The starting design is an 83-residue minibinder that lays its β-sheet against a DUF6968 domain-containing protein from Alphaproteobacteria.

Target sequence: MAVSFVQRTFSVDGAEVTCRFFLPEPEQGGHFQCRYEIAWPEGSRFRKAYAVDEVQALLLAMQMAHAELLSERENNGRQVLWLDQRSLGLPIANSIRDLDPGSSF

Starting design: HERVQEFRYEHNGKSLDITLFFDEDENEPQVSLLVHIDDAEMARELLKELKKRVKAFDPGYSVENPFLLEKKGGAVLIVDVVA

The binder's third strand pairs with a target strand through a backbone hydrogen bond from Ser32 to target Lys48. Nearby, binder Phe21, Asp23 and Val31 gather around target Tyr50. Binder Leu34, Phe67, Leu69 and Ile78 cover a helical surface running from target Leu60 to Glu74, while binder His36, Lys71 and Val76 meet the stretch from target Ala93 to Leu99.

All structures here are computed, and so is every verdict on whether a mutation strengthens, weakens or maintains binding; none is measured. Mutations always refer to the binder, and each candidate is made from and compared with the working design, the best one up to that point.

## Candidate 1

In p.Phe67Ile/p.Lys71His, two residues of the fifth strand change. Phe67 rests against target Ala67, Glu68 and Ser71. Lys71 touches target Ile96 and Leu99, forms a salt bridge with Asp98 and hydrogen-bonds to the Ser95 backbone. Predicted affinity increases greatly, and both mutations are carried forward.

Ile67 contacts target Arg47 and Glu68, while His71 lies against Asp98 and Leu99 without the lysine's polar bonds. A β-branched isoleucine may suit the strand, but the two contributions cannot be separated here.

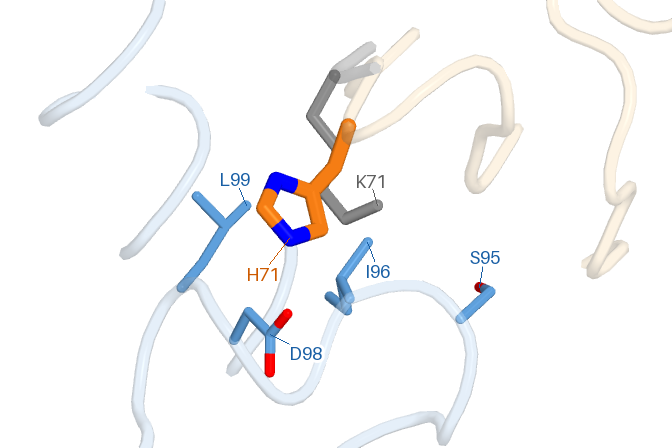
The p.Lys71His site with target Ser95, Ile96, Asp98 and Leu99, showing the old side chain in gray, the new one in orange and target residues in blue. These views use one predicted model apiece and draw its polar contacts as dashes; some don't hold up in repeat predictions, and the text doesn't count them.

## Candidate 2

The mutation p.Ile67Arg replaces the isoleucine lying against target Arg47 and Glu68. It is predicted to destabilize the complex severely and is dropped. Arg67 forms a salt bridge with target Glu72, bonds to the Glu68 backbone and touches Ser71, but leaves Arg47. The new polar bonds apparently cannot replace compact nonpolar packing.

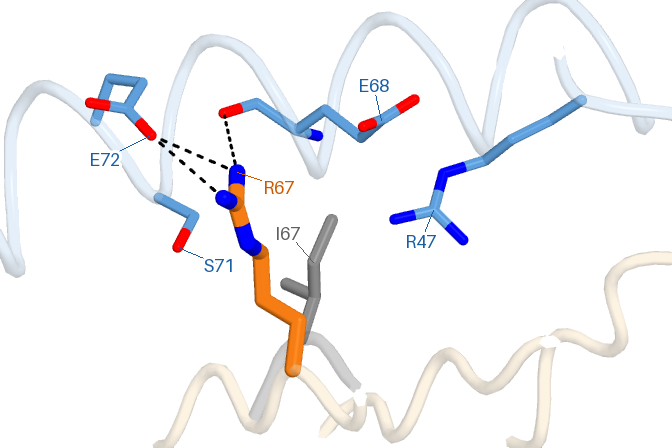
The p.Ile67Arg site with target Arg47, Glu68, Ser71 and Glu72.

## Candidate 3

In p.Val76Lys/p.Asp80Leu, the original valine touches target Ile96 and the aspartate pairs with target Arg47. The combination is expected to hurt badly and is set aside. The binder cannot be placed reliably, so its new contacts are unknown. A charge beside a hydrophobic residue and a missing salt bridge are both plausible costs.

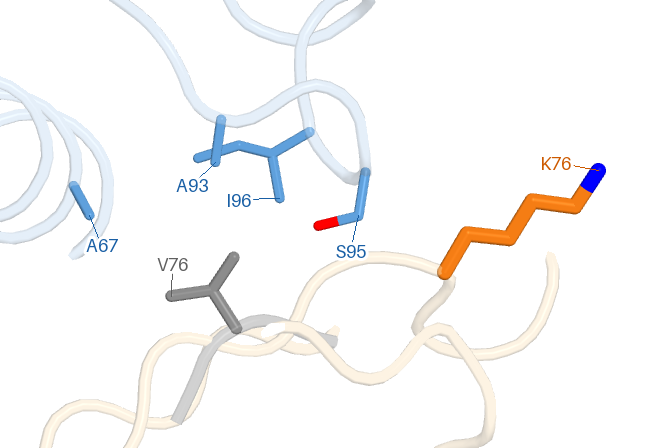
The p.Val76Lys site, overlaid on the working design's pose, with target Ala67, Ala93, Ser95 and Ile96.

## Candidate 4

The pair p.Asn65Phe/p.His71Trp alters a loop asparagine whose backbone bonds to target Arg47, and the histidine beside target Asp98 and Leu99. Predicted affinity decreases sharply, and neither mutation is kept. Those contacts persist and Phe65 adds target Arg45, although distant binder Glu2 leaves target Tyr50. The contacts do not explain so large a loss.

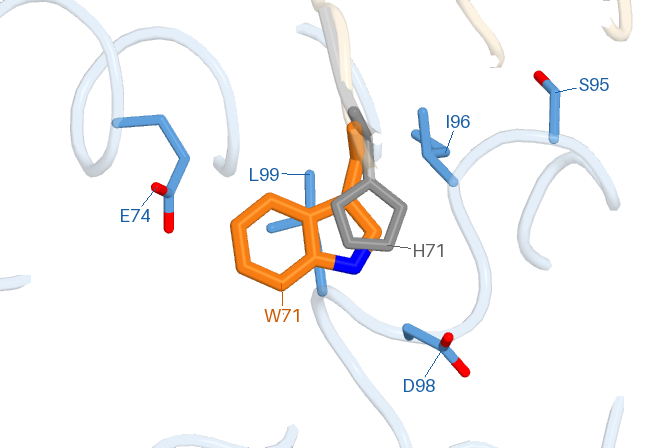
The p.His71Trp site with target Glu74, Ser95, Ile96, Asp98 and Leu99.

## Candidate 5

In p.Leu50Ile/p.Ile67Leu, Leu50 is a helix residue with no consistent target contact, while Ile67 meets target Arg47 and Glu68. The pair is predicted to be harmful and is dropped. Leu67 trades target Arg47 for Ser71, resembling phenylalanine and arginine at this position. This suggests that isoleucine's shape matters, though an effect of Ile50 on the binder's fold cannot be excluded.

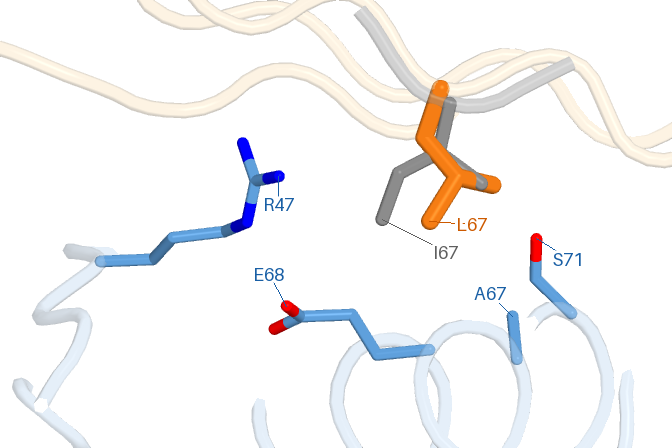
The p.Ile67Leu site with target Arg47, Ala67, Glu68 and Ser71.

## Candidate 6

The mutations p.Phe21Gly/p.Asp23Asn lie in the second strand. Phe21 sits against target His31 and Tyr50, and Asp23 forms a salt bridge with target Lys48 and a hydrogen bond with Tyr50. The pair is predicted to destabilize the complex greatly and is not kept.

Both new residues only graze the target, and binder Val31 also loses target Tyr50. The missing ring, the missing charge and glycine's flexibility may all contribute.

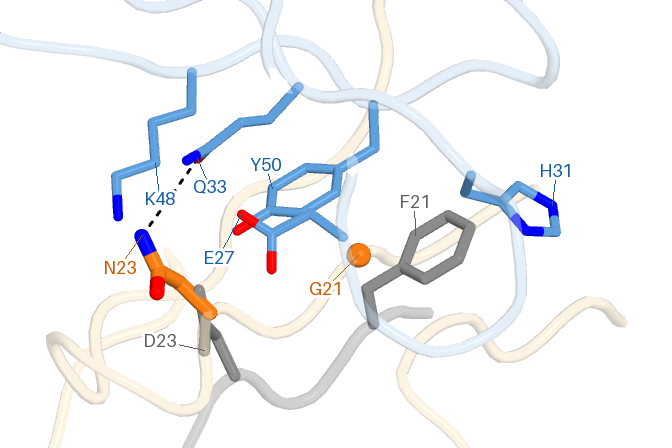
The p.Phe21Gly/p.Asp23Asn sites with target Glu27, His31, Gln33, Lys48 and Tyr50.

## Candidate 7

In the third strand, p.His36Asp replaces a histidine that contacts only target Ala93. It is expected to help greatly and joins the working design.

Asp36 nestles against target Ala93, Asn94 and Ser95, hydrogen-bonding to the backbone of the latter two and to the serine hydroxyl. The backbone of binder Ile37 also gains a bond to Ser95. A short carboxylate probably suits this loop because it can accept hydrogen bonds from neighboring donors at once.

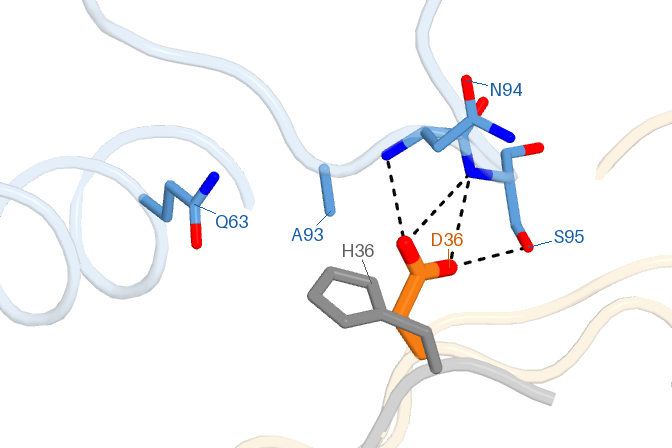
The p.His36Asp site with target Gln63, Ala93, Asn94 and Ser95.

## Candidate 8

With p.Ile78Val, a sixth-strand side chain touching target Arg47 and Met64 becomes one carbon smaller. The mutation is predicted to be harmless, but offers no clear gain and is not adopted. Val78 keeps Arg47 and no longer reaches Met64, suggesting that this particular contact contributes little.

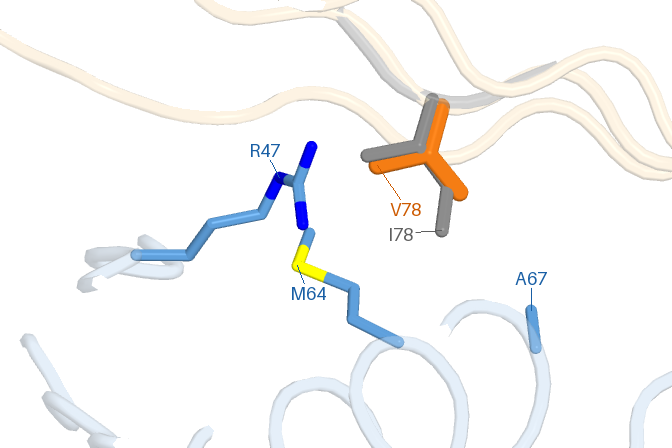
The p.Ile78Val site with target Arg47, Met64 and Ala67.

## Candidate 9

The mutation p.Ile37His changes a residue that bonds to target Ser95 through its backbone. Predicted affinity is essentially unchanged, and Ile37 stays. His37 only brushes Ser95, while the backbone of binder Ala75 picks up a hydrogen bond to that serine, perhaps compensating.

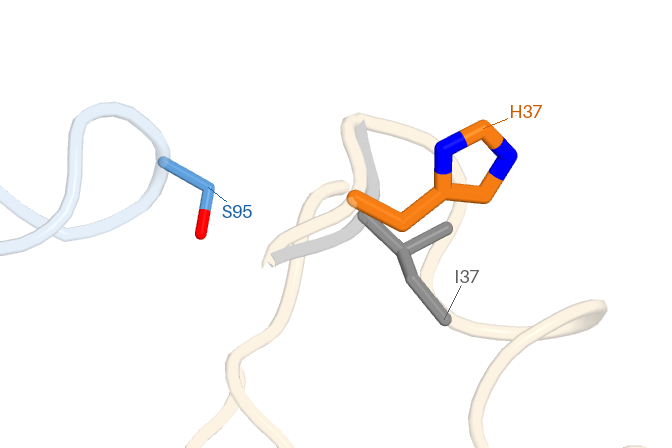
The p.Ile37His site with target Ser95.

## Candidate 10

In p.His71Asp/p.Ala75His, the original histidine now contacts target Ile96, Asp98 and Leu99, and the alanine scarcely reaches Ser95. The pair is predicted to be very harmful and is dropped. Asp71 keeps the hydrophobic contacts but sits close to target Asp98, which loses its salt bridge with binder Lys72. Charge repulsion is a likely cause, although His75, which skims target Ser95 and Ile96, may share the blame.

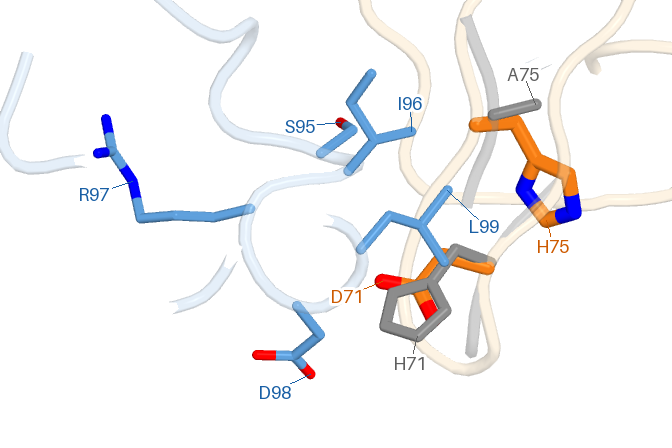
The p.His71Asp/p.Ala75His sites with target Ser95, Ile96, Arg97, Asp98 and Leu99.

## Candidate 11

With p.Asp36Tyr, an aromatic ring replaces the carboxylate bonded to target Asn94 and Ser95. Predicted affinity decreases, so Asp36 remains. Tyr36 hydrogen-bonds to target Gln63 and touches Ala93 and Ile96, but the bonds to the loop disappear, including that from binder Ile37. The loop seems to reward a compact acceptor more than added surface.

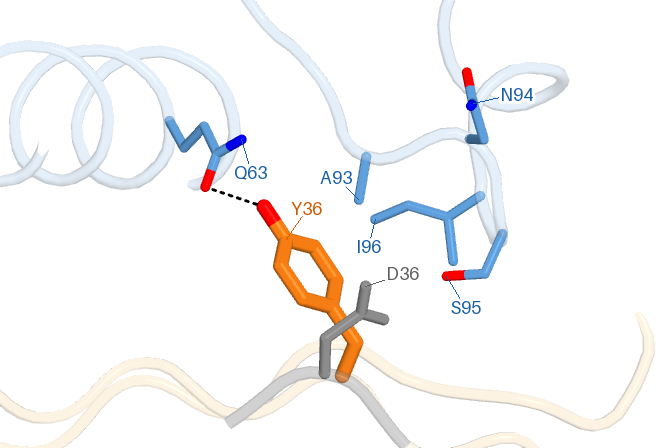
The p.Asp36Tyr site with target Gln63, Ala93, Asn94, Ser95 and Ile96.

## Candidate 12

The mutation p.His71Asn exchanges the ring beside target Ile96, Asp98 and Leu99 for a neutral amide. It is expected neither to help nor to hurt, and His71 stays. Asn71 touches target Ile96 and Leu99 and bonds to the Ser95 backbone. Since asparagine is about the size of aspartate, its tolerance fits the idea that charge contributes to the loss in candidate 10.

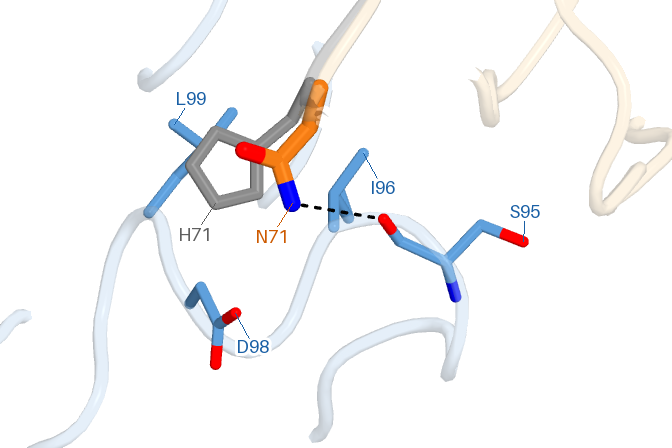
The p.His71Asn site with target Ser95, Ile96, Asp98 and Leu99.

## Candidate 13

Both residues replaced in p.Glu2Val/p.Val31Ser touch target Tyr50, and Glu2 also lies near target Glu27. The pair is predicted to stabilize the complex and is carried forward. Val2 rests against Glu27 and Tyr50, and Ser31 maintains contact with the tyrosine. Relief of repulsion between the glutamates is a reasonable explanation, but neither mutation is tested alone.

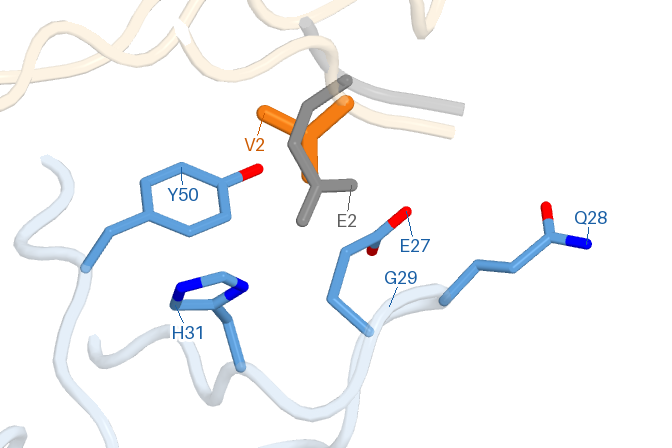
The p.Glu2Val site with target Glu27, Gln28, Gly29, His31 and Tyr50.

## Candidate 14

The mutation p.Glu28Asp shortens a loop residue that forms a salt bridge with target Arg35 and bonds through its backbone to target Lys48. Predicted affinity holds about level, and Glu28 is retained. Asp28 keeps the backbone bond and moves its salt bridge to Lys48, apparently an even exchange.

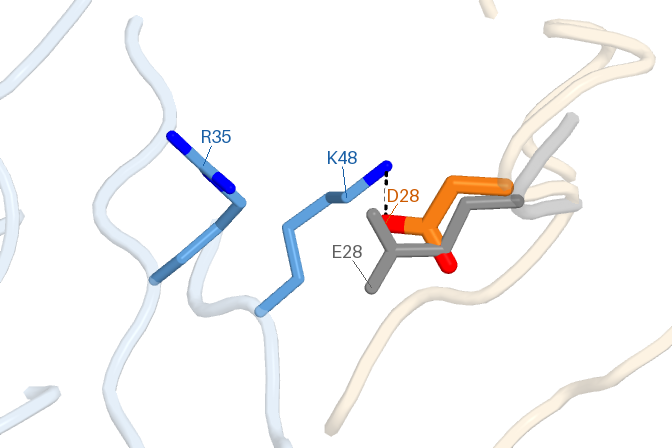
The p.Glu28Asp site with target Arg35 and Lys48.

## Candidate 15

In p.Leu69Phe/p.Asp80Glu, the leucine sits among target Leu70, Ser71, Glu74, Ile96 and Leu99, and the aspartate pairs with target Arg47. The combination is expected to hurt and is set aside.

Phe69 keeps the same neighbors, and Glu80 adds a salt bridge to target Arg45. However, binder Ser32 loses its side-chain bond to target Lys48, and binder Leu34 leaves target Leu60. One or both larger side chains may shift the sheet.

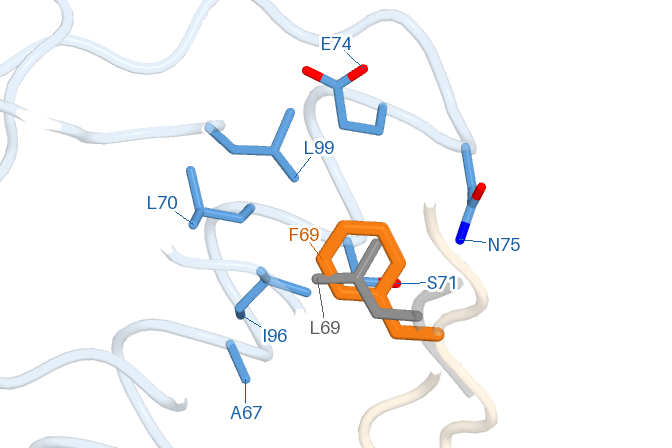
The p.Leu69Phe site with target Leu70, Ser71, Glu74, Ile96 and Leu99 among its neighbors.

## Candidate 16

The pair p.Leu34Phe/p.Asp36Asn changes the leucine against target Leu60, Gln63 and Met64, and the aspartate bonded to target Asn94 and Ser95. It is predicted to destabilize the complex and is not kept. Phe34 retains its partners and adds target Ala93, while Asn36 holds Ser95 but loses Asn94. The amide may satisfy the loop less well than a carboxylate, or the ring may crowd the helix.

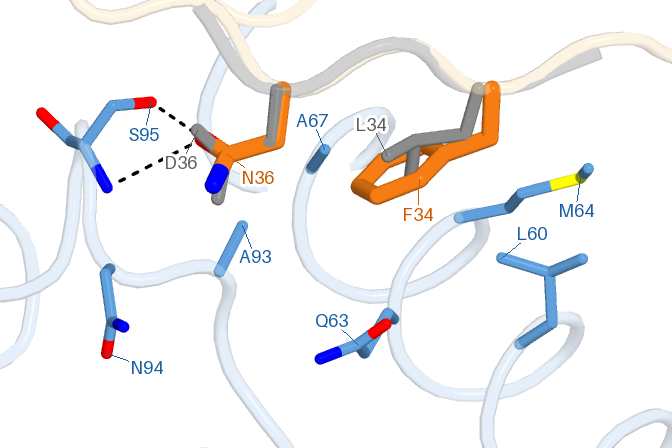
The p.Leu34Phe/p.Asp36Asn sites with target Leu60, Gln63, Met64, Ala67 and Ala93 to Ser95.

## Candidate 17

The mutation p.Ser32Lys replaces a serine that touches target Arg47 and Met64 and bonds to the Lys48 backbone through both its own backbone and its hydroxyl. Predicted affinity decreases steeply, and Ser32 stays.

Lys32 keeps the backbone pairing and reaches target Tyr36, but lacks the hydroxyl bond and brings positive charge beside Arg47. Binder Glu28 and Gln30 also lose hydrogen bonds to the target strand. Bulk and repulsion probably disturb this junction.

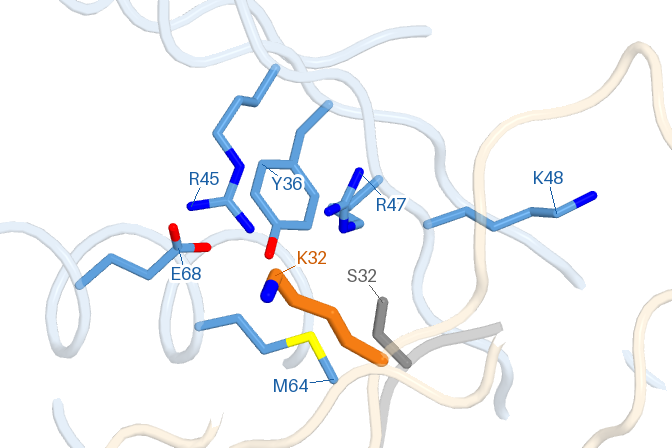
The p.Ser32Lys site with target Tyr36, Arg45, Arg47, Lys48, Met64 and Glu68.

## The resulting design

The best design overall is candidate 13, which differs from the start by p.Glu2Val/p.Val31Ser/p.His36Asp/p.Phe67Ile/p.Lys71His. Its predicted affinity is far higher than that of the starting design, and its interface is modelled with confidence.

Final sequence: HVRVQEFRYEHNGKSLDITLFFDEDENEPQSSLLVDIDDAEMARELLKELKKRVKAFDPGYSVENPILLEHKGGAVLIVDVVA

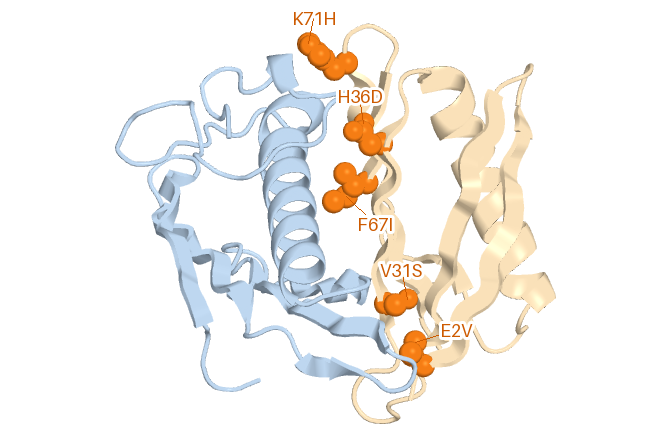
The whole final complex, with the target in pale blue, the binder in pale orange and side chains that differ from the start as orange spheres.

## What this target wants

The predictions favor a sheet that pairs with the target strand at Lys48, covers the neighboring helix and hydrogen-bonds to the Ala93 to Ser95 loop. Single mutations give the clearest evidence at three binder positions. Position 36 favors aspartate over histidine or tyrosine, position 32 favors a small serine over lysine, and position 67 favors isoleucine over arginine. Long, positive side chains are best avoided at the latter two, both of which adjoin target Arg47.

Paired mutations give less certain support for keeping binder Phe21 and Asp23 beside target Tyr50, leucines at 34 and 69, a nonpolar residue at 76 and aspartate at 80. They also favor an uncharged position 2 near target Glu27, together with binder Ser31. Position 71 accepts histidine or asparagine, whereas pairs that put aspartate or tryptophan there are predicted to be very harmful. Binder positions 28, 37 and 78 tolerate the substitutions tried.

Overall, the predictions favor compact side chains that preserve the hydrogen bonds to the target's strand and loop and keep like charges apart, over larger ones that merely reach an extra partner.